Biochemist: A methionine in one of the target's loops stands out, with the nanobody's framework and CDR3 gathered around it. The target is an HTH arsR-type domain-containing protein from Candidatus Tenderia electrophaga.

Target sequence: MKSLGDALFTKTQQKVLGLLFNQPKMSFYTTEIMQLVNMGRGTVSRELDRLVATGVLKVSKKGNQIHYQADLNCPIYSELKSIVQKLSDFEDKYKRTSAQGISQTALKKLIKTYRINRLSLFGSAARGELSEDSDIDLLIEFENGQAPSLGEMIKLKDKFSRLFNGRNVDIATPTILNNPYRRKAIEKDMEVLYAA

Starting nanobody: EVQLVESGGGLVQTGGSLRLSCTASGSIFNSFLSGWYRQVPGTQYELVAGIRKSGSIEYEDSVKGRFTISRDNAKNTLYLQMNSLKPEDTGMYYCAGLRLSTLRASWGQGTQVTVSS

Predicted starting complex, target first:
């Protein structure tokens, strides 16, 4: 499946710009960039050279190493930063839901049907400790803070169970966070799957 | 998201010392790079001192020998001991960590360090 980023940028551009414009206050030397984006030196070096030559990135020397950073003085800095961050956010949401092995189409339908404002995974599944018989723990915020009736919650639980390939699903609402001990534990591990 | 909170900034005279602390709300020790940054007036931020996941430590040239970075895994805390402070060290100091799994940095709000003549 082609993403929006793939239609507008090469894979190399997306990875290098994504790294540097998502934390524009940080600088990285070539080998760090290679490691973080998992690409070879030739590919990374050619892209870095081109981006420096055009004023998108700047360089600085630290000891024997050249560091690369997003250049604040780039004429389209603000626009490029915004584009890159939105494309990165889209890819992150797609990766999270795809990594859980669930249908994006079915997820979008559930979100719309039940007016879900925010959906998060927590517990063992969020930590990557999921076994075949582990429950899926979901934190669901509904629009206007109004949860469905008990009967609709049972239906929603069943539909999420099907979305997670038959796994048992436990649904919590934001009121679970009113307990500071539960809040601390949940927020430590929480992974957002969708936010309006 | 991991929250980072800095403390220990303030006003100090030339030659003085400050110890900055950065406490994390969760595990930051899987970070590719954890460190202290400062904003140089009129320029972008620079790494003052950093610890990589490998344990490798890096200092900006002008602070070598005067500043020491350390961390306490049990307390989820990163420290910057700043000795022999100079007026050039004045600035807003930020704690940050870049998580390898997300390729996203978490930043604190910053703590002001002011070194008077």
């Amino acid at each position: 499946m082609k993403s929006l980023g793939d239609a507008l940028f090469t894979k190399t551009q997306q990875k290098v710009l994504g790294l540097l414009f998502n934390q524009p206050k940080m600088s990285f030397y070539t080998t760090e960039i290679m490691q973080l984006v998992n690409m070879g030196r030739g590919t990374v070096s050619r892209e870095l050279d081109r981006l420096v030559a055009t004023g998108v990135l700047k360089v600085s020397k630290k000891g024997n190493q050249i560091h690369y950073q997003a250049d604040l003085n780039c004429p389209i800095y603000s626009e490029l930063k915004s584009i890159v961050q939105k494309l990165s956010d889209f890819e992150d949401k797609y990766k999270r839901t795809s990594a859980q092995g669930i249908s994006q189409t079915a997820l979008k339908k559930l979100i719309k049907t039940y007016r879900i404002n925010r959906l998060s995974l927590f517990g063992s599944a969020a930590r990557g400790e999921l076994s075949e018989d582990s429950d899926i723990d979901l934190l669901i915020e509904f629009e206007n803070g109004q949860a469905p009736s008990l009967g609709e919650m049972i239906k929603l639980k069943d539909k999420f169970s099907r979305l997670f390939n038959g796994r048992n699903v436990d649904i919590a609402t934001p009121t679970i966070l009113n307990n500071p001990y539960r809040r601390k534990a949940i927020e430590k591990d929480m992974e957002v799957l969708y936010a309006a | 998201e991991v929250q980072l909170v800095e403390s220990g900034g303030g006003l100090v005279q030339t030659g003085g010392s400050l110890r900055l602390s950065c406490t994390a709300s969760g595990s930051i020790f899987n970070s590719f790079l954890s460190g202290w940054y400062r904003q140089v007036p009129g320029t972008q931020y620079e790494l003052v001192a950093g610890i990589r996941k490998s344990g490798s430590i890096e200092y900006e040239d002008s602070v070598k020998g005067r500043f020491t970075i350390s961390r306490d895994n049990a307390k989820n805390t990163l420290y910057l001991q700043m000795n022999s402070l100079k007026p050039e060290d004045t600035g807003m100091y930020y704690c940050a960590g870049l998580r390898l799994s997300t390729l996203r940095a978490s930043w604190g709000q910053g703590t002001q360090v002011t070194v008077s003549s």

Structural biologist: That is the target's Met26, numbering sequentially along each chain rather than by an antibody scheme. All structures and binding outcomes here are computed, not measured.

Biochemist: Take the binder's leucine 100 to phenylalanine with arginine 104 to isoleucine, both in CDR3. Leu100 grazes the target's Leu36; Arg104 rests on its Asn22 and salt-bridges its Asp92. Is this variant an improvement?

Structural biologist: No, it's a predicted step backward. No reliable pose emerges, and either swap could be responsible.

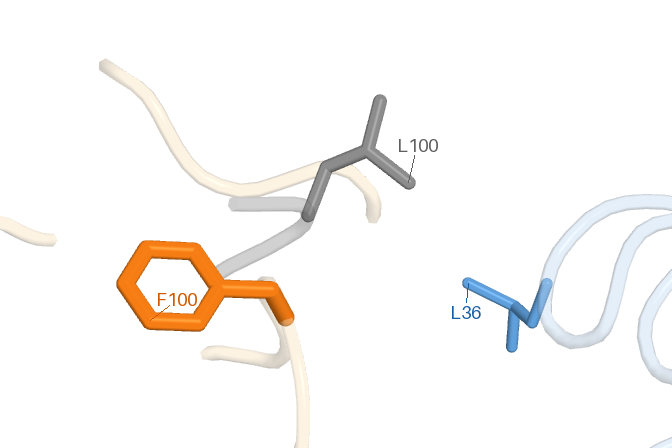
Leucine 100 to phenylalanine near Leu36, overlaid on the earlier pose, with old side chains gray, new ones orange and target residues blue. Each close-up shows one of several predicted models, with close polar atoms joined by dashes; the discussion ignores those that don't recur across predictions.

Biochemist: With the same leucine 100 to phenylalanine, but arginine 104 to leucine, would binding be weaker or stronger?

Structural biologist: Weaker, the prediction says, again without a trustworthy pose. Like isoleucine, leucine cannot form a salt bridge.

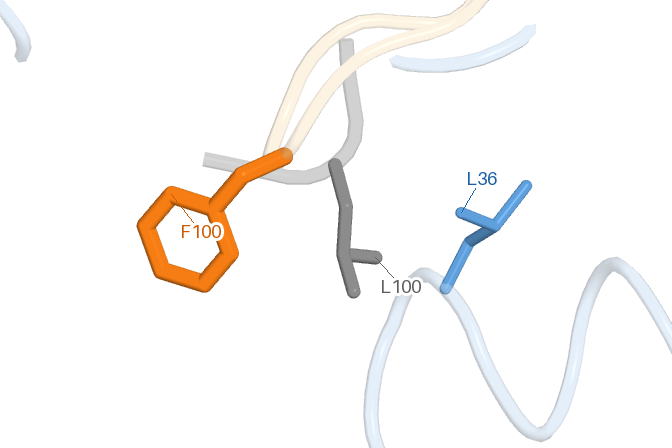
Leucine 100 to phenylalanine near Leu36, overlaid on the earlier pose.

Biochemist: Compare arginine 104 to tyrosine alone with the running best, still the start. Which binds more tightly?

Structural biologist: The running best, as modelled. The variant's placement is uncertain, but this isolates position 104: arginine's reach and charge probably help hold the starting pose.

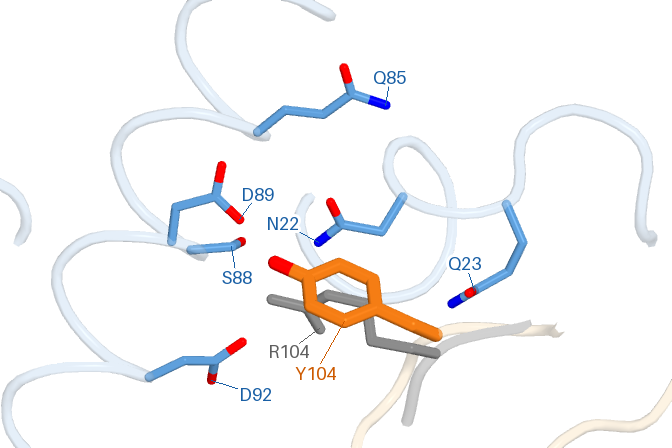
Arginine 104 to tyrosine near Asn22 and Asp92, overlaid on the earlier pose.

Biochemist: In CDR1, Leu33 has no steady partner. Should I expect leucine 33 to lysine to boost binding?

Structural biologist: Yes, a boost is predicted, making this the running best. Lys33 lies against the target's Met26, Phe28 and Glu32, hydrogen-bonds to the Ser27 backbone and salt-bridges Glu32. Lysine seems suited to crossing a hydrophobic patch and delivering a charge beyond it. The pose shifts too, bringing the binder's Arg52 to the target's Tyr29.

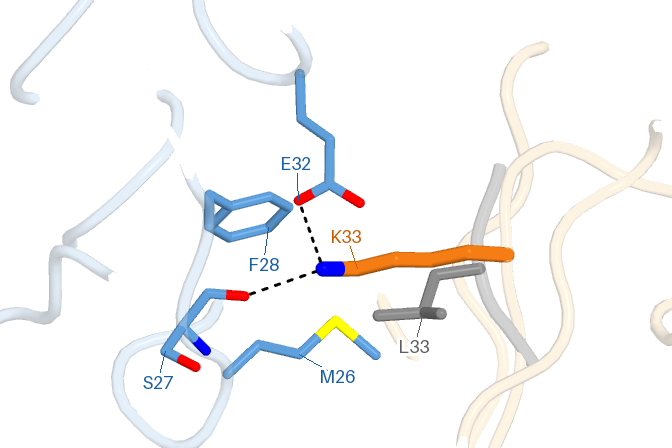
Leucine 33 to lysine beside Met26, Ser27, Phe28 and Glu32, with the old binder overlaid on the new pose.

Biochemist: In CDR2, Glu58 now hydrogen-bonds to the target's His67, while CDR3's Leu98 touches its Met26, Phe28 and Leu36. Is binding gained or reduced with glutamate 58 to arginine plus leucine 98 to phenylalanine?

Structural biologist: Gained, in the prediction, so both swaps carry forward. Phe98 keeps those partners and adds Leu19 and Gln23, plausibly filling the hydrophobic patch better. Arg58 lies against the target's Tyr29 and Gln65, while Arg52 leaves Tyr29. In the shifted pose, the framework's Glu60 salt-bridges the target's Lys62. Neither swap can claim the credit alone.

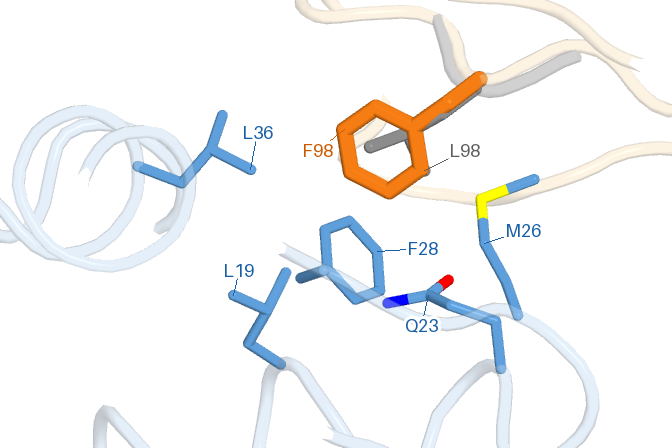
Leucine 98 to phenylalanine among Leu19, Gln23, Met26, Phe28 and Leu36, with the old binder overlaid on the new pose.

Biochemist: CDR2's Lys53 meets the target's Ala126 backbone and Arg127. Arg104 still touches Asn22, but now sits near the target's like-charged Lys95. Is lysine 53 to arginine with arginine 104 to glycine an improvement?

Structural biologist: No, a step backward is expected. Arg53 bonds to the target's Leu130 backbone instead, Gly104 only brushes Gln23, and the binder's Arg52 loses its salt bridge to Glu32. Those losses may outweigh any relief from charge repulsion.

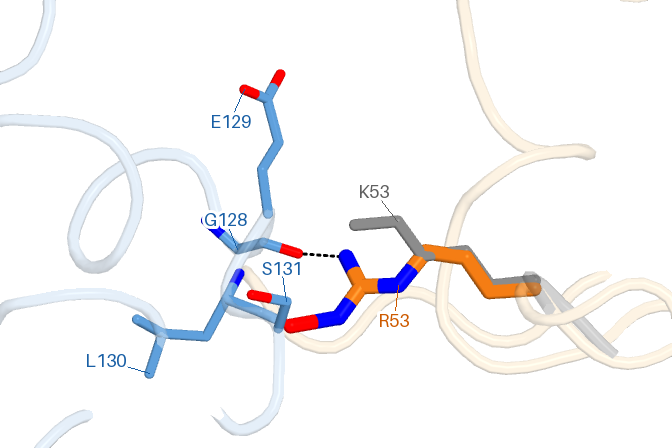
Lysine 53 to arginine near Gly128, Glu129, Leu130 and Ser131, with the old binder overlaid on the new pose.

Biochemist: CDR3's Leu103 touches the target's Ala99 and bonds through its own backbone to Gln23. Would leucine 103 to glutamine bind weaker or stronger?

Structural biologist: Probably neither; the predictions are roughly equal, so it isn't kept. Gln103 preserves the Gln23 bond and adds hydrogen bonds to the backbones of Leu36 and Ala99. These may merely repay the cost of taking an amide out of water.

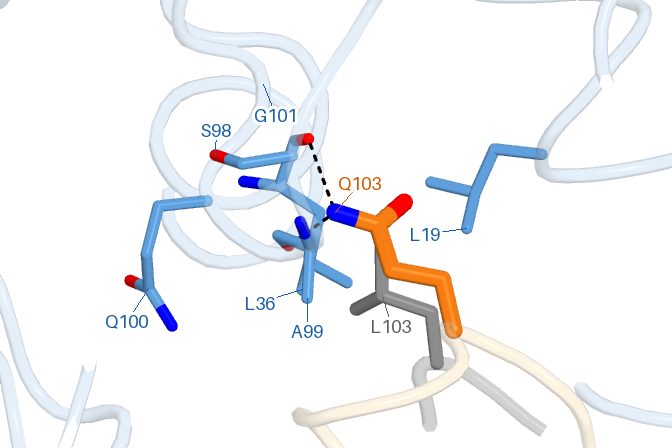
Leucine 103 to glutamine near Leu19, Leu36 and Ala99.

Biochemist: In the running best, Leu100 lies against the target's Gln100 and Glu191, and Arg104 against Asn22. Which binds more tightly, that design or leucine 100 to methionine with arginine 104 to glycine?

Structural biologist: The running best does, by prediction. Met100 makes only glancing contacts, and Gly104 gives up Asn22. Both glycine variants also take the binder's Ala105 off Gln23, hinting that position 104 supports this stretch of CDR3.

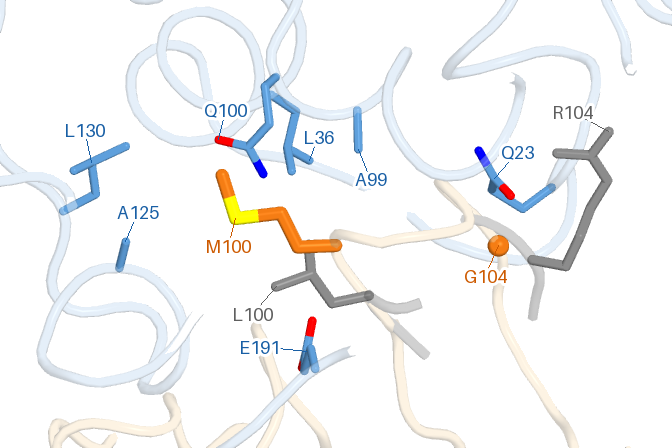
Leucine 100 to methionine and arginine 104 to glycine, near Gln23, Leu36, Gln100 and Glu191.

Biochemist: Phe98 sits in the hydrophobic patch, and the binder's Ser101 touches the target's Glu191, bonding through its own backbone. Should I expect a boost from phenylalanine 98 to aspartate with serine 101 to valine?

Structural biologist: No, expect a steep decline, with no dependable pose. Burying a carboxylate against Leu19, Met26 and Phe28 is the likelier problem, though the valine may contribute.

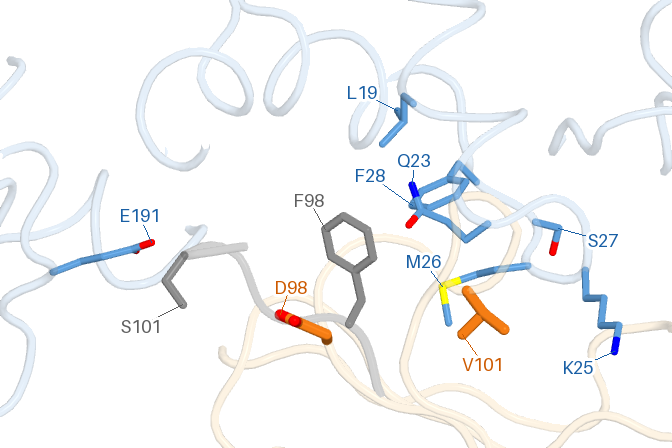
Phenylalanine 98 to aspartate and serine 101 to valine, overlaid on the earlier pose, with Met26, Phe28 and Glu191 among the target residues.

Biochemist: CDR2's Arg52 salt-bridges Glu32 and hydrogen-bonds to the target's Gln35 and Gly128 backbone. CDR3's Ala96 skims Met26. Is binding gained or reduced with arginine 52 to leucine plus alanine 96 to glycine?

Structural biologist: Neither; predicted binding is about unchanged, and the running best stays. Leu52 only grazes Glu32, and Gly96 still skims Met26. The pose shifts, with the framework's Tyr37 gaining contact with the target's Lys25, which may compensate. Arg52's salt bridge looks dispensable here.

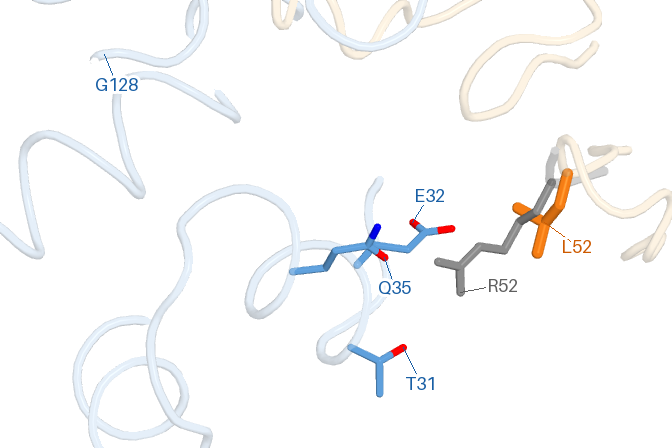
Arginine 52 to leucine near Thr31, Glu32, Gln35 and Gly128.

Biochemist: CDR3's Arg99 has no lasting contact with the target. Is arginine 99 to asparagine an improvement?

Structural biologist: No, it's on par in the model and isn't adopted. Asn99 finds no partner either.

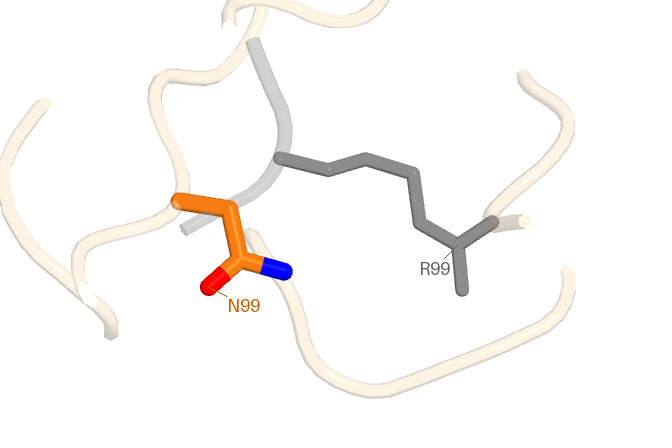
Arginine 99 to asparagine, with no target residue close enough to draw.

Biochemist: CDR2's Tyr59 also lacks a steady partner, while Ser101 meets Glu191. Would tyrosine 59 to leucine with serine 101 to asparagine bind weaker or stronger?

Structural biologist: They're computed to be roughly equal, so nothing carries forward. Leu59 stays clear of the target, and Asn101 merely brushes Ala99 and Glu191. The lost bond to Glu191 apparently matters little.

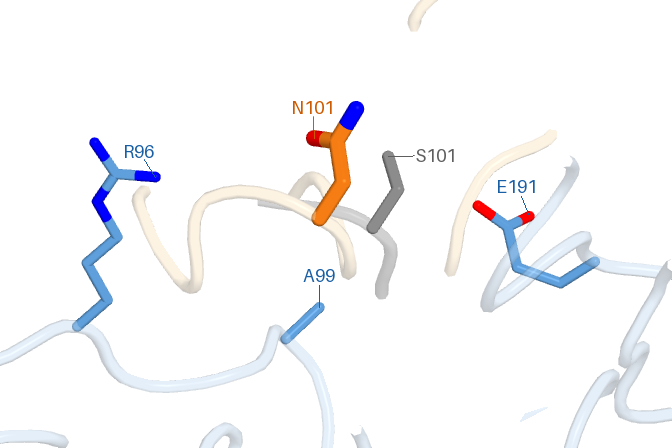
Serine 101 to asparagine near Arg96, Ala99 and Glu191.

Biochemist: Lys33 reaches Ser27 and Glu32, and shares Met26 and Phe28 with Phe98. Compare lysine 33 to phenylalanine plus phenylalanine 98 to leucine with the running best. Which binds more tightly?

Structural biologist: The running best, by a wide predicted margin; the variant has no convincing pose. Leu98 works alongside Lys33 in an earlier design, so I suspect mainly Phe33, which offers neither a salt bridge nor a side-chain hydrogen bond.

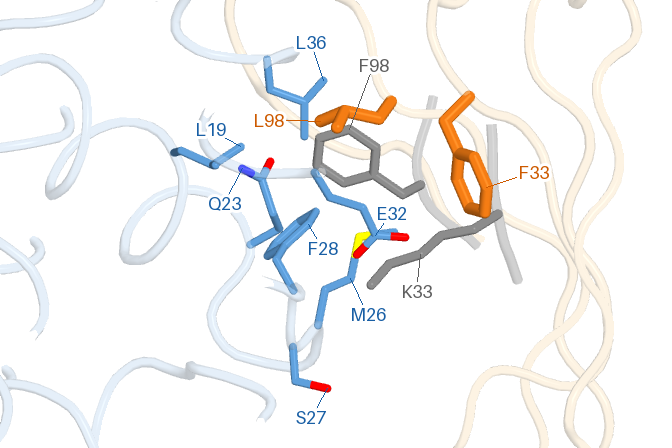
Lysine 33 to phenylalanine and phenylalanine 98 to leucine around Met26, Ser27, Phe28 and Glu32.

Biochemist: Arg99 is still unpartnered, and Leu103 meets Gln23 and Ala99. Should I expect a boost from arginine 99 to asparagine and leucine 103 to glutamine together?

Structural biologist: Yes, the model favors the pair, which becomes the running best. Gln103 keeps the Gln23 bond and hydrogen-bonds to Leu36's backbone, while Asn99 remains unpartnered. Each swap alone looks neutral, and the contacts don't explain why the combination helps.

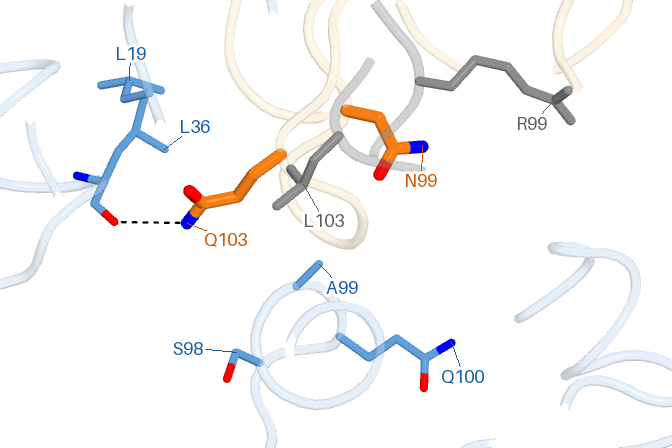
Leucine 103 to glutamine and arginine 99 to asparagine, with Leu19, Leu36 and Ala99 among the target residues.

Biochemist: CDR1's Phe32 covers the target's Glu32, Gln35 and Leu36, and Leu100 now just grazes Leu36. Is binding gained or reduced with phenylalanine 32 to tyrosine plus leucine 100 to alanine?

Structural biologist: Reduced, as predicted. Tyr32 stays on Glu32 and Leu36 and hydrogen-bonds to Gln35, while Ala100 still grazes Leu36. The contacts offer no clear cause, and either swap could be at fault.

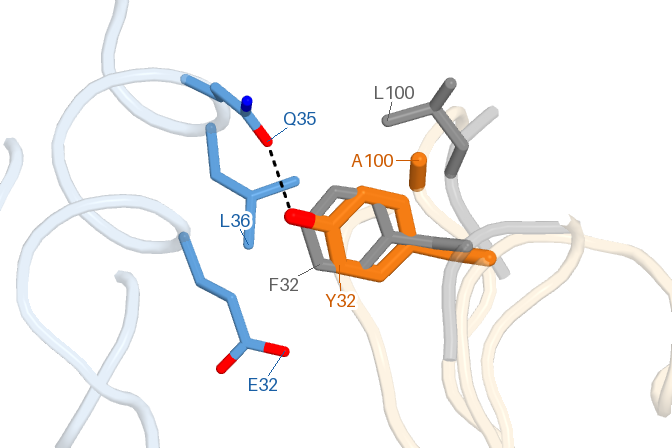
Phenylalanine 32 to tyrosine and leucine 100 to alanine near Glu32, Gln35 and Leu36.

Biochemist: Lys33 spans Met26, Ser27, Phe28 and Glu32; Gln103 bonds to Gln23 and Leu36. Is lysine 33 to arginine with glutamine 103 to leucine an improvement?

Structural biologist: No, it's a large predicted step backward. Arg33 keeps the Ser27 bond and Glu32 salt bridge but leaves Met26, and Leu103 makes neither hydrogen bond. The pose shifts, breaking the binder's Tyr37 bond to Ser27. Since earlier designs tolerate Leu103, arginine's bulkier tip may fit poorly, though that isn't isolated.

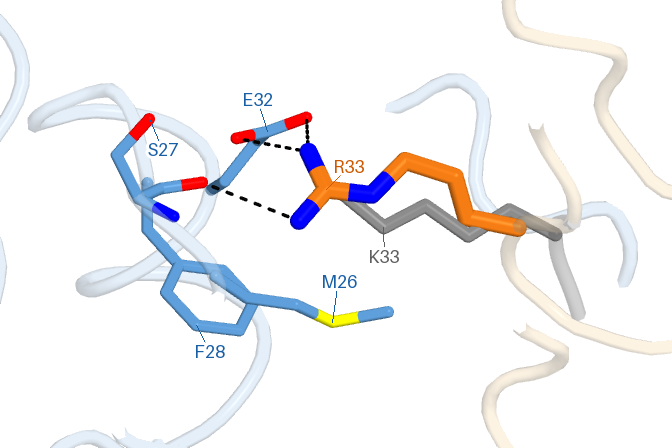
Lysine 33 to arginine beside Met26, Ser27, Phe28 and Glu32, with the old binder overlaid on the new pose.

Biochemist: With Leu100 lightly touching Leu36, would leucine 100 to tyrosine bind weaker or stronger?

Structural biologist: Weaker, most likely, going by the model. Tyr100 lies against Glu32 and Leu36 and hydrogen-bonds to Glu32, but the binder's Phe32 loses Glu32, Gln35 and Leu36. The new ring seems to displace a better-placed one.

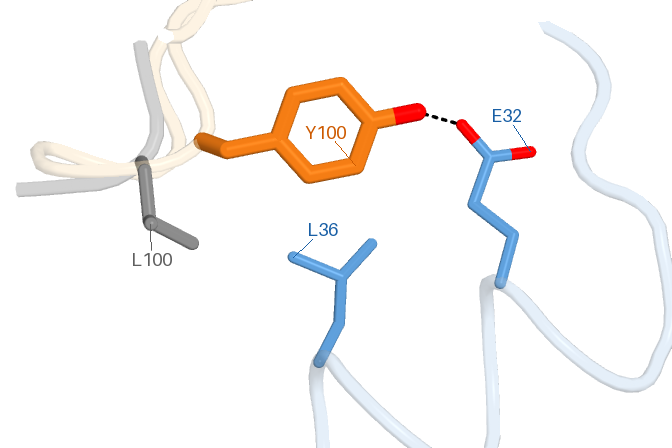
Leucine 100 to tyrosine beside Glu32 and Leu36.

Biochemist: Which design comes out best overall?

Structural biologist: The one carrying leucine 33 to lysine, glutamate 58 to arginine, leucine 98 to phenylalanine, arginine 99 to asparagine and leucine 103 to glutamine. It is predicted to bind far better than the start, with a confidently modelled interface.

Final sequence: EVQLVESGGGLVQTGGSLRLSCTASGSIFNSFKSGWYRQVPGTQYELVAGIRKSGSIRYEDSVKGRFTISRDNAKNTLYLQMNSLKPEDTGMYYCAGFNLSTQRASWGQGTQVTVSS

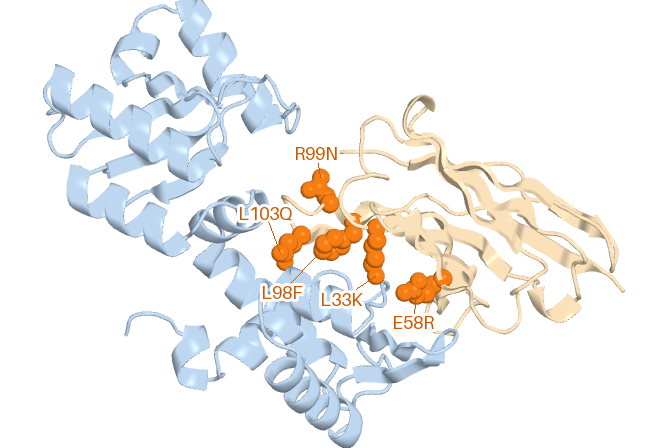
The whole final complex, target pale blue and binder pale orange, with side chains that differ from the start as orange spheres.

Biochemist: What does this target want from a binder?

Structural biologist: The predictions favor covering its Met26 and Phe28 with a large hydrophobic side chain at binder position 98 and a lysine at 33 that reaches Ser27 and Glu32. Around these, they favor Phe32 on the helix bearing Leu36, Arg58 against Tyr29, Arg104 against Asn22, and Gln103 paired with Asn99. The framework contributes throughout, though it is never varied: Tyr37, Tyr45 and Trp107 sit around the target's Lys25 and Met26, while Glu46 and Glu60 pair with its Lys58 and Lys62.

Positions 52 and 59 look more forgiving. The predictions argue against replacing Lys33 or Arg104, putting a charge at 98, or crowding Phe32 with a ring at 100, though several of these warnings rest on paired swaps.